Designing an antibody Fv against a Massilia polyhydroxyalkanoic acid system protein

A phenylalanine flanked by a glutamate, on a helical face rich in lysine and arginine, marked the binding site on this polyhydroxyalkanoic acid system protein from an unclassified Massilia. All structures here were computed rather than measured, as was every verdict on whether binding rose, fell or held.

Target: MADIQIVQEHKLSPERARAAAQQVADKVAAEFGMECRWDGEDVLRFERSGVEGALTLGEQRAALRIKLGFLMSAFGPAIEAKVADKMKRVFAAA

Starting Fv: VH: EVQLQESGPSLVKPSQTLSLTCSVTGDSITTDRWSWIRKFPGNKLEYMGYINIFGDPYYHPSLKSRISITRDTSKNQYYLQLNSVTTEDTATYYCARGLLDYWGQGTSVTVSS VL: DIVLTQSPATLSVTPGDSVSLSCRASQSVHEDLHWYQQKSHESPRLLIKYATESMSGIPSRFSGSGSGTDFTLSINSVETEDFGMYFCQQDDRLPETFGGGTKLEIK

In silico complex, binder last:
């Protein structure tokens, strides 16, 4: 079982951070065929068969965790690279 | 060095199915997503769809009723099927990697009776 | 669908001229706008990714600028090998779309 953890620092307001999270979520969900939903104001959850994820917004950071089932673990490095790049571009561009 | 090469028929009759193969060397097709793009007469480009690292396809909505994109990881190939073609499907078809940074040379397909 | 409008449709120039090609998006695509060159009988070649980032091996006379809805590809001192079609493309959201292209041709 593989866990992907990405932490991206940011200085966005809460509203801008939620917009950035939504932008990352839209790209990740479309690319990997996931459903996403907000869980309260600060957590965005993703899921599909074999993949679960959550993006948690903090005051100065966005933390993404993606849990891969055993059959999906070989895809971890490619998923991590693509998602980390998108998070960096979106949260740093503020 | 990543290389992509399209192959398939150059002439297809209306109502038939167009089938194309993209052969990939220099990279594994499981490490990125892979796309099909076509260029119509008159230089208009259309993004047709892709297959992602999991093997799940995405299709342009205007094509989704008649398009299929699949892959064979053991051959490092991915495929386009376009059903019920008309003369409006006459185009040069390209396969491309990920951010469209590597393209095949393209294959010209004419749909004509 | 996001419509990308490229202008001018045709740009006739003499080698040595400097030119700018415009791409306008119907709604913001953030920085997810990419530029391609396609010469006669060749496949498209990615020149600029993410609006401003030149690909390895692209001559320095090519540069990209803009964000959101307005983007520009600049070519300083056009060379004879630069004539051909130029396309912008967005992948901010699905479906991914291309602009209609600008033809750069010799005057």
């Amino acid at each position: 079982m593989a866990d992907i953890q990405i932490v991206q620092e940011h200085k966005l307001s809460p509203e801008r951070a939620r917009a950035a999270a939504q932008q990352v979520a839209d790209k990740v969900a479309a690319e990997f065929g996931m459903e996403c939903r907000w869980d309260g104001e600060d957590v965005l959850r993703f899921e599909r068969s074999g993949v679960e994820g959550a993006l948690t917004l903090g005051e100065q950071r966005a933390a993404l965790r993606i849990k891969l089932g055993f059959l999906m673990s070989a895809f971890g490095p490619a998923i991590e690279a693509k998602v980390a790049d998108k998070m960096k571009r979106v949260f740093a561009a503020a | 060095e990543v290389q992509l090469q399209e192959s398939g028929p150059s002439l297809v009759k209306p109502s038939q199915t167009l089938s194309l193969t993209c052969s990939v060397t220099g990279d594994s097709i499981t490490t990125d997503r892979w796309s099909w793009i076509r260029k119509f007469p008159g230089n208009k480009l259309e993004y047709m769809g892709y297959i992602n690292i999991f093997g799940d396809p995405y299709y342009h909505p205007s094509l989704k009723s008649r398009i299929s994109i699949t892959r064979d990881t053991s051959k490092n190939q991915y495929y386009l099927q376009l059903n019920s073609v008309t003369t409006e499907d006459t185009a040069t078809y390209y396969c491309a990697r990920g951010l469209l940074d590597y393209w095949g040379q393209g294959t010209s397909v004419t749909v004509s009776s | 669908d996001i419509v990308l409008t490229q202008s001018p449709a045709t740009l006739s120039v003499t080698p040595g001229d400097s030119v700018s090609l415009s791409c306008r998006a119907s709604q913001s695509v953030h920085e997810d706008l990419h530029w391609y060159q396609q010469k006669s009988h060749e496949s498209p070649r990615l020149l600029i990714k993410y609006a401003t980032e030149s690909m390895s091996g692209i001559p320095s006379r090519f540069s990209g600028s803009g964000s959101g809805t307005d983007f520009t590809l600049s070519i300083n001192s056009v060379e004879t090998e630069d004539f051909g079609m130029y396309f912008c493309q967005q992948d901010d959201r699905l479906p991914e779309t291309f602009g209609g292209g600008t033809k750069l041709e010799i005057k």

Numbering runs sequentially along each chain, and antibody residues carry VH or VL. That phenylalanine, target Phe32, formed a hydrophobic patch with Met72, Phe75 and Ile79, which VH Ile53 and VH Phe54 covered between them. Around it, acidic antibody residues paired with target Lys27, Arg48, Lys82, Lys86 and Arg89. Each mutant was made from, and compared with, the best design so far, called the baseline.

1. With tyrosine in place of VH Trp34, predicted affinity rose, and the mutant became the baseline. Neither residue made steady contact with the target, so the contacts did not explain the gain. A smaller aromatic ring may have changed how CDR-H1 was supported.

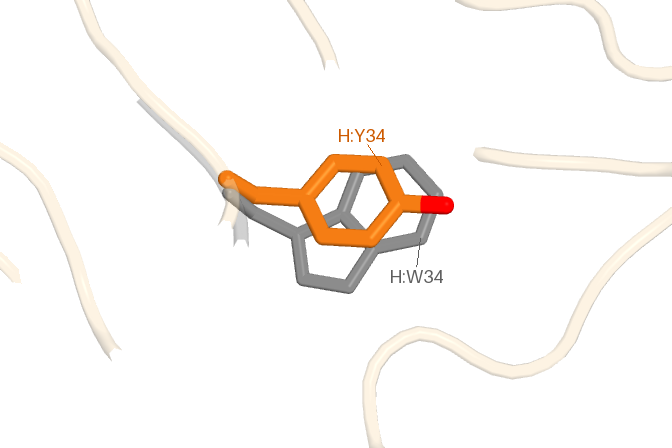
Tyrosine in place of VH Trp34, with no target residue close enough to draw; close-ups show old side chains in gray, new ones in orange and target residues in blue. Dashes in these pictures mark polar contacts in a single prediction; the text counts only contacts that most of the models share.

2. Methionine in place of VH Ile53, together with glutamine in place of VL Tyr50, was strongly disfavored by the calculation. The isoleucine had nestled against target Phe32, Phe75 and Ile79, and the tyrosine had lain against target Arg89. The mutant could not be placed reliably. Both substitutions replaced a fairly rigid packing surface with a flexible chain, and either could have been responsible.

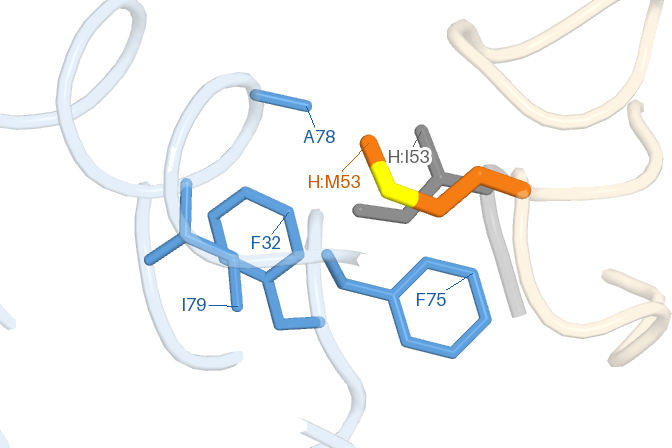
Methionine in place of VH Ile53, overlaid on the baseline pose, with target Phe32, Phe75, Ala78 and Ile79.

3. Lysine in place of VH Ile53 and tyrosine in place of VL Asp32 were together expected to reduce affinity greatly. No trustworthy binding arrangement emerged. The lysine brought charge to a position facing the hydrophobic patch, while the tyrosine removed the acid that had paired with target Lys86. Both were plausible costs.

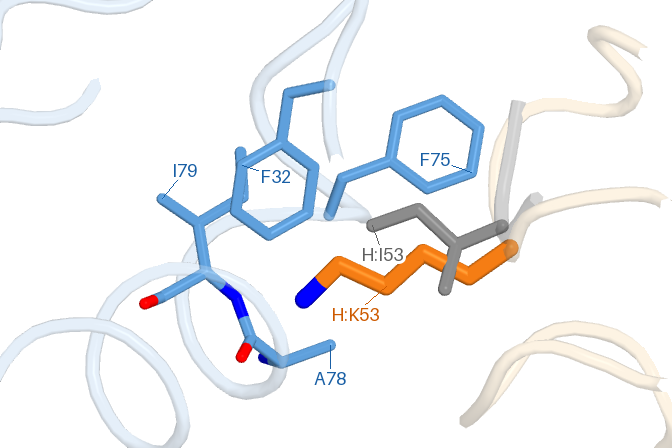
Lysine in place of VH Ile53, overlaid on the baseline pose, with target Phe32, Phe75, Ala78 and Ile79.

4. Glutamate in place of VH Asp56 was expected to enhance affinity and was carried forward. Both acids formed a salt bridge with target Arg48, a strand residue beside the patch. Glutamate is one methylene longer, which may have let it meet the arginine with better geometry.

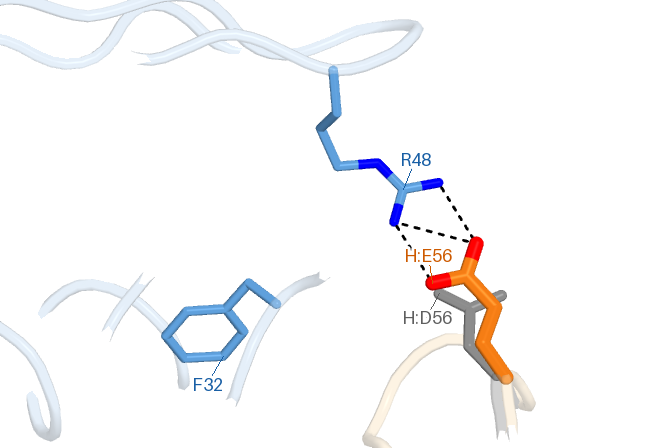
Glutamate in place of VH Asp56, with target Phe32 and Arg48.

5. With glutamate in place of VH Asp32 and threonine in place of VH Pro57, predicted binding was much weaker. The aspartate had bridged to target Lys82 while sitting near the like charge of target Glu31, and the glutamate kept that bridge. Neither residue at VH position 57 steadily touched the target. The contacts left the loss unexplained, though removing proline may have loosened CDR-H2.

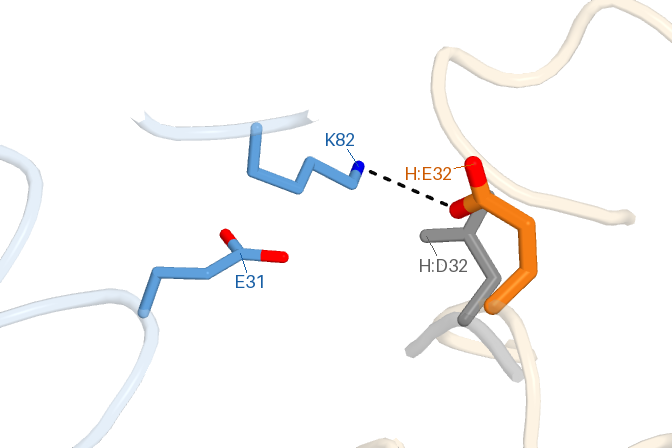
Glutamate in place of VH Asp32, with target Glu31 and Lys82.

6. Leucine in place of VH Ile29, combined with lysine in place of VH Arg33, was favored by the calculation, and both entered the baseline. The arginine had formed a salt bridge with target Glu31, which the lysine only grazed. VH position 29 had no steady target contact before or after, but neighboring VH Thr30 now rested against target Phe75. A small rearrangement of CDR-H1 may have outweighed the lost bridge, although neither substitution could be credited alone.

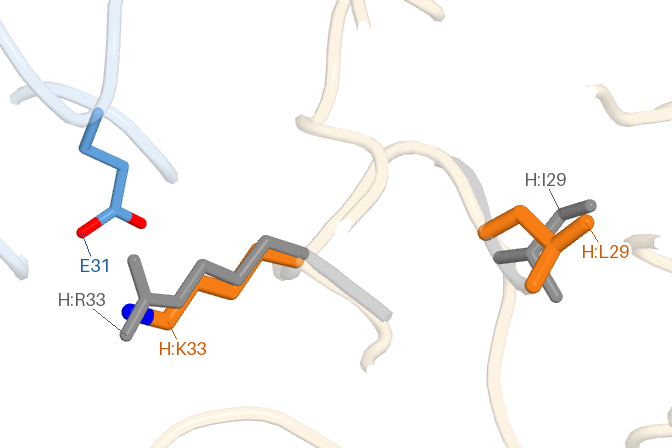
Lysine in place of VH Arg33 and leucine in place of VH Ile29, with target Glu31.

7. For proline in place of VH Phe54 plus asparagine in place of VH Glu56, predicted affinity fell steeply. The phenylalanine had reached across target Phe32, Arg48, Met72, Phe75 and Ile79, and the glutamate had paired with Arg48. The mutant's position on the target was uncertain. Proline offers far less surface and restricts the backbone, while asparagine has no charge, so either could have undermined CDR-H2.

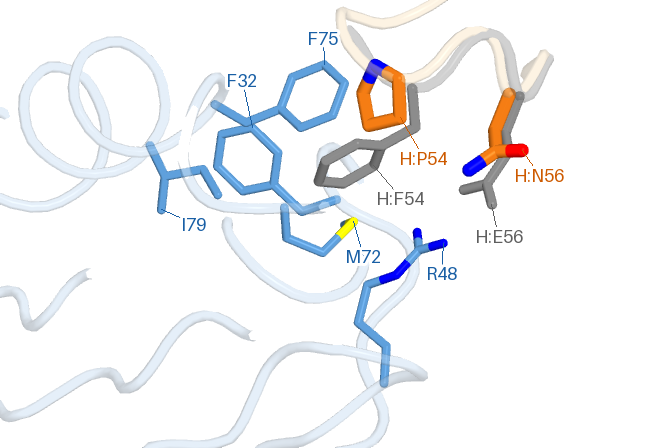
Proline in place of VH Phe54 and asparagine in place of VH Glu56, overlaid on the baseline pose, with target Phe32, Arg48, Met72, Phe75 and Ile79.

8. Phenylalanine in place of VL His30 was expected to hurt binding. Both rings lay against target Gln23, so the contacts gave no clear reason. Histidine had hydrogen-bonded to that glutamine in the starting design, hinting that a polar ring suited this spot better.

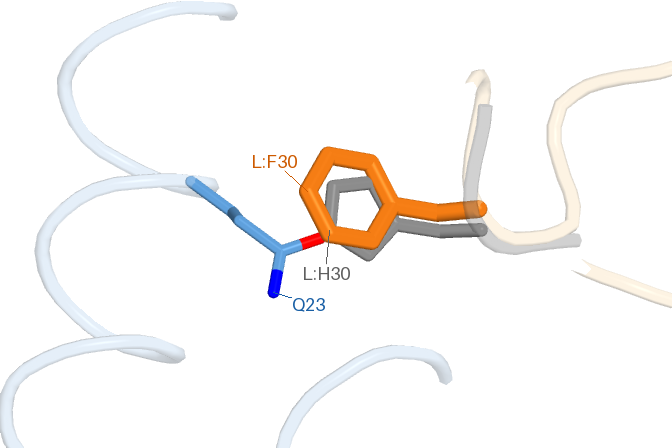
Phenylalanine in place of VL His30, with target Gln23.

9. Serine in place of VL Asp91 made predicted binding far weaker. The aspartate had held target Lys27 through both a salt bridge and a backbone hydrogen bond. The serine kept no steady contact, and the Fv shifted on the target. This suggested that the charge pair had helped hold CDR-L3 in position.

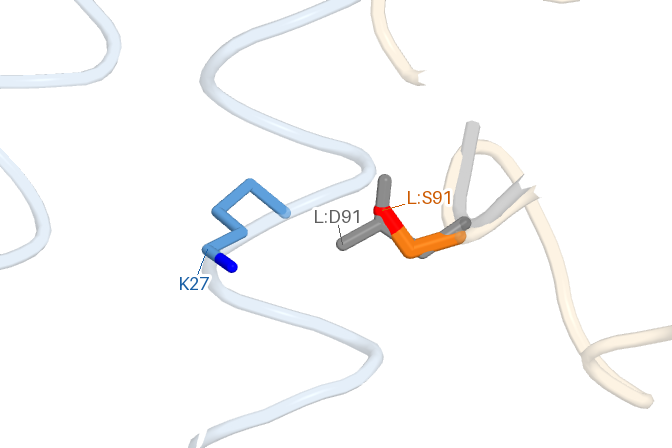
Serine in place of VL Asp91, with target Lys27.

10. With aspartate in place of VH Ile53 and glutamine in place of VL His30, the calculation strongly disfavored the mutant. The isoleucine had contacted target Phe32 and Phe75, and the histidine target Gln23, but no dependable model of the new complex was obtained. Burying a carboxylate against aromatic rings is usually costly, though the glutamine may also have contributed.

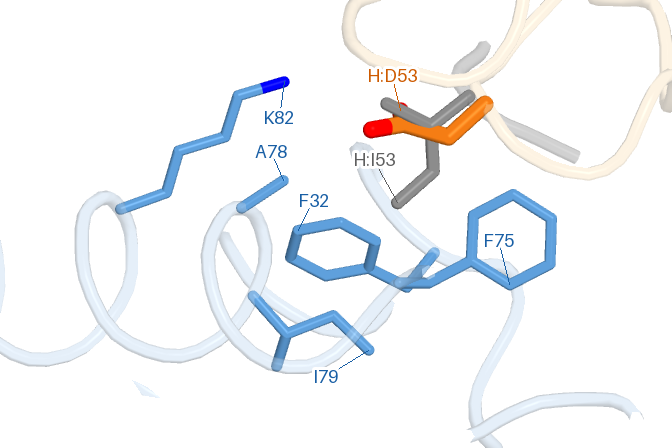
Aspartate in place of VH Ile53, with target Phe32, Phe75, Ala78, Ile79 and Lys82.

11. Alanine in place of VH Thr31 left predicted affinity about the same, and the threonine was retained. Each side chain only brushed target Ala78, so threonine's hydroxyl and methyl groups apparently added little at this edge of the interface.

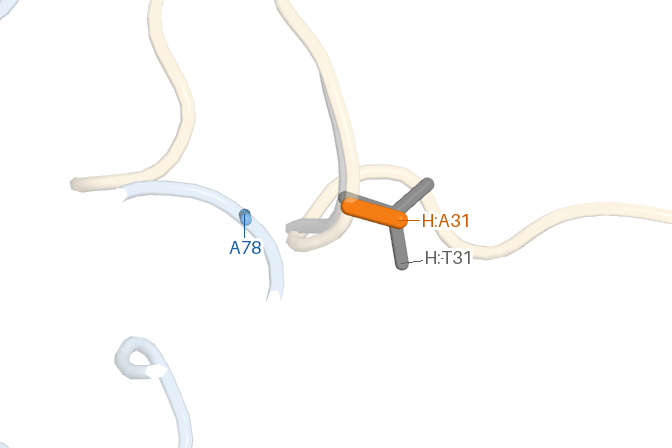
Alanine in place of VH Thr31, with target Ala78.

12. Methionine in place of VH Ile53, this time alone, was expected to reduce affinity. It kept isoleucine's contacts with target Phe32 and Phe75 and extended to Ala78 and Lys82, but VH Thr30 lost its contact with Phe75. Touching more of the target did not guarantee a better fit, and the compact, branched isoleucine probably sat more comfortably among its neighbors.

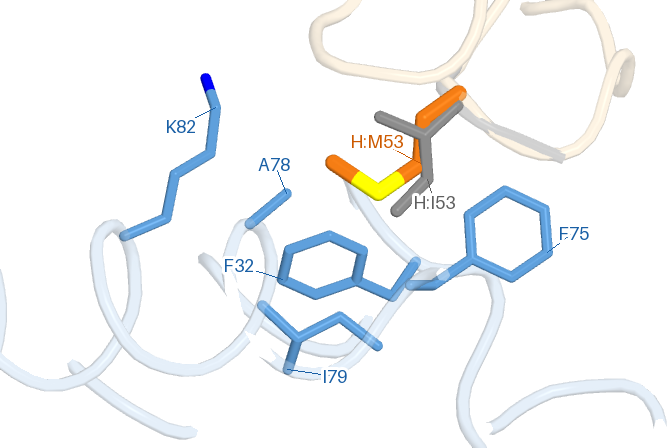
Methionine in place of VH Ile53, with target Phe32, Phe75, Ala78, Ile79 and Lys82.

13. With glycine in place of VH Glu56, predicted affinity dropped sharply. The acid that had paired with target Arg48 was gone, and the binding mode became uncertain. This single substitution supported a role for the salt bridge, although glycine could also have made the loop too flexible.

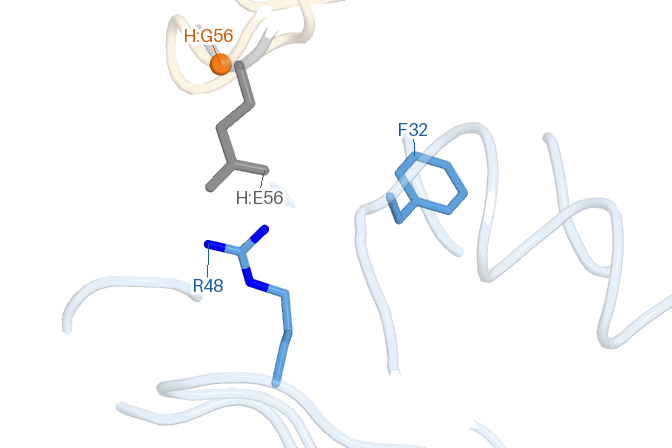
Glycine in place of VH Glu56, overlaid on the baseline pose, with target Phe32 and Arg48.

14. Leucine in place of both VH Asn52 and VH Ile53 was expected to hurt binding badly. The asparagine had hydrogen-bonded to the backbone of target Glu31, and the isoleucine had met target Phe32 and Phe75. No convincing placement was found for the mutant. A leucine side chain cannot make that hydrogen bond, and it branches differently from isoleucine, so either change could have mattered.

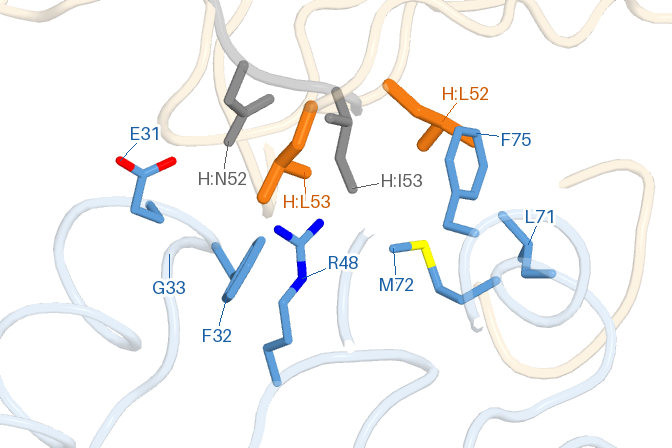
Leucine in place of VH Asn52 and VH Ile53, with target residues including Glu31, Phe32, Arg48, Met72 and Phe75.

15. Tryptophan in place of VL Asp32 gave much weaker predicted binding. The salt bridge to target Lys86 gave way to packing against target Lys27 and Val90, and the Fv moved. A bulky, neutral ring appeared to be a poor replacement for a small acid among these lysines.

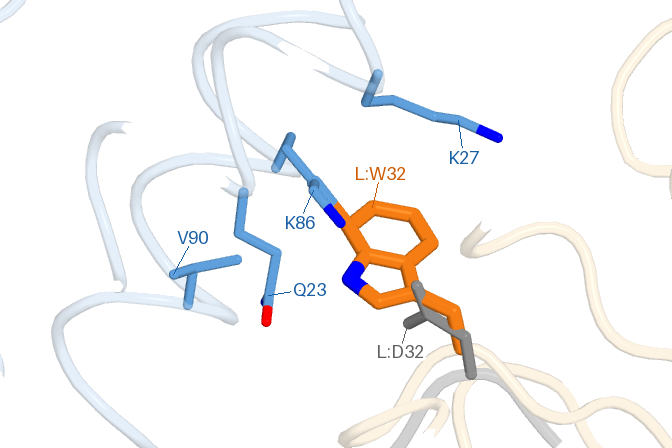
Tryptophan in place of VL Asp32, with target Gln23, Lys27, Lys86 and Val90.

The best design overall was mutant 6, carrying Leu29, Lys33, Tyr34 and Glu56 in VH, with VL unchanged. Its predicted binding was far stronger than that of the starting Fv, and its interface was modelled with confidence.

Final Fv: VH: EVQLQESGPSLVKPSQTLSLTCSVTGDSLTTDKYSWIRKFPGNKLEYMGYINIFGEPYYHPSLKSRISITRDTSKNQYYLQLNSVTTEDTATYYCARGLLDYWGQGTSVTVSS VL: DIVLTQSPATLSVTPGDSVSLSCRASQSVHEDLHWYQQKSHESPRLLIKYATESMSGIPSRFSGSGSGTDFTLSINSVETEDFGMYFCQQDDRLPETFGGGTKLEIK

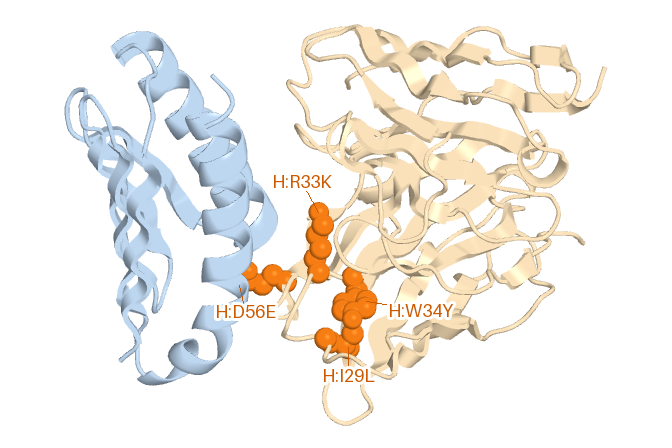
The final complex, with the target in pale blue, the Fv in pale orange and side chains that differ from the start as orange spheres.

The predictions favored a hydrophobic center surrounded by acids. VH Ile53 and VH Phe54 supplied a branched side chain and an aromatic ring for the patch around target Phe32 and Phe75, with VH Thr30 alongside. Glutamate was preferred at VH position 56 for target Arg48, and aspartate at VL positions 91 and 32 for target Lys27 and Lys86. A polar ring, VL His30, suited target Gln23.

Other contacts persisted without being tested individually. VH Asp32 paired with target Lys82, VL Tyr50 and VL Glu53 met target Arg89, and VH Tyr50 and VH Asn52 hydrogen-bonded to the backbone of target Ala30 and Glu31.

The calculations argued against removing the acids facing target Lys27, Arg48 and Lys86, or trading one for aromatic bulk. They also disfavored every mutant that replaced VH Ile53, although only methionine was tested alone.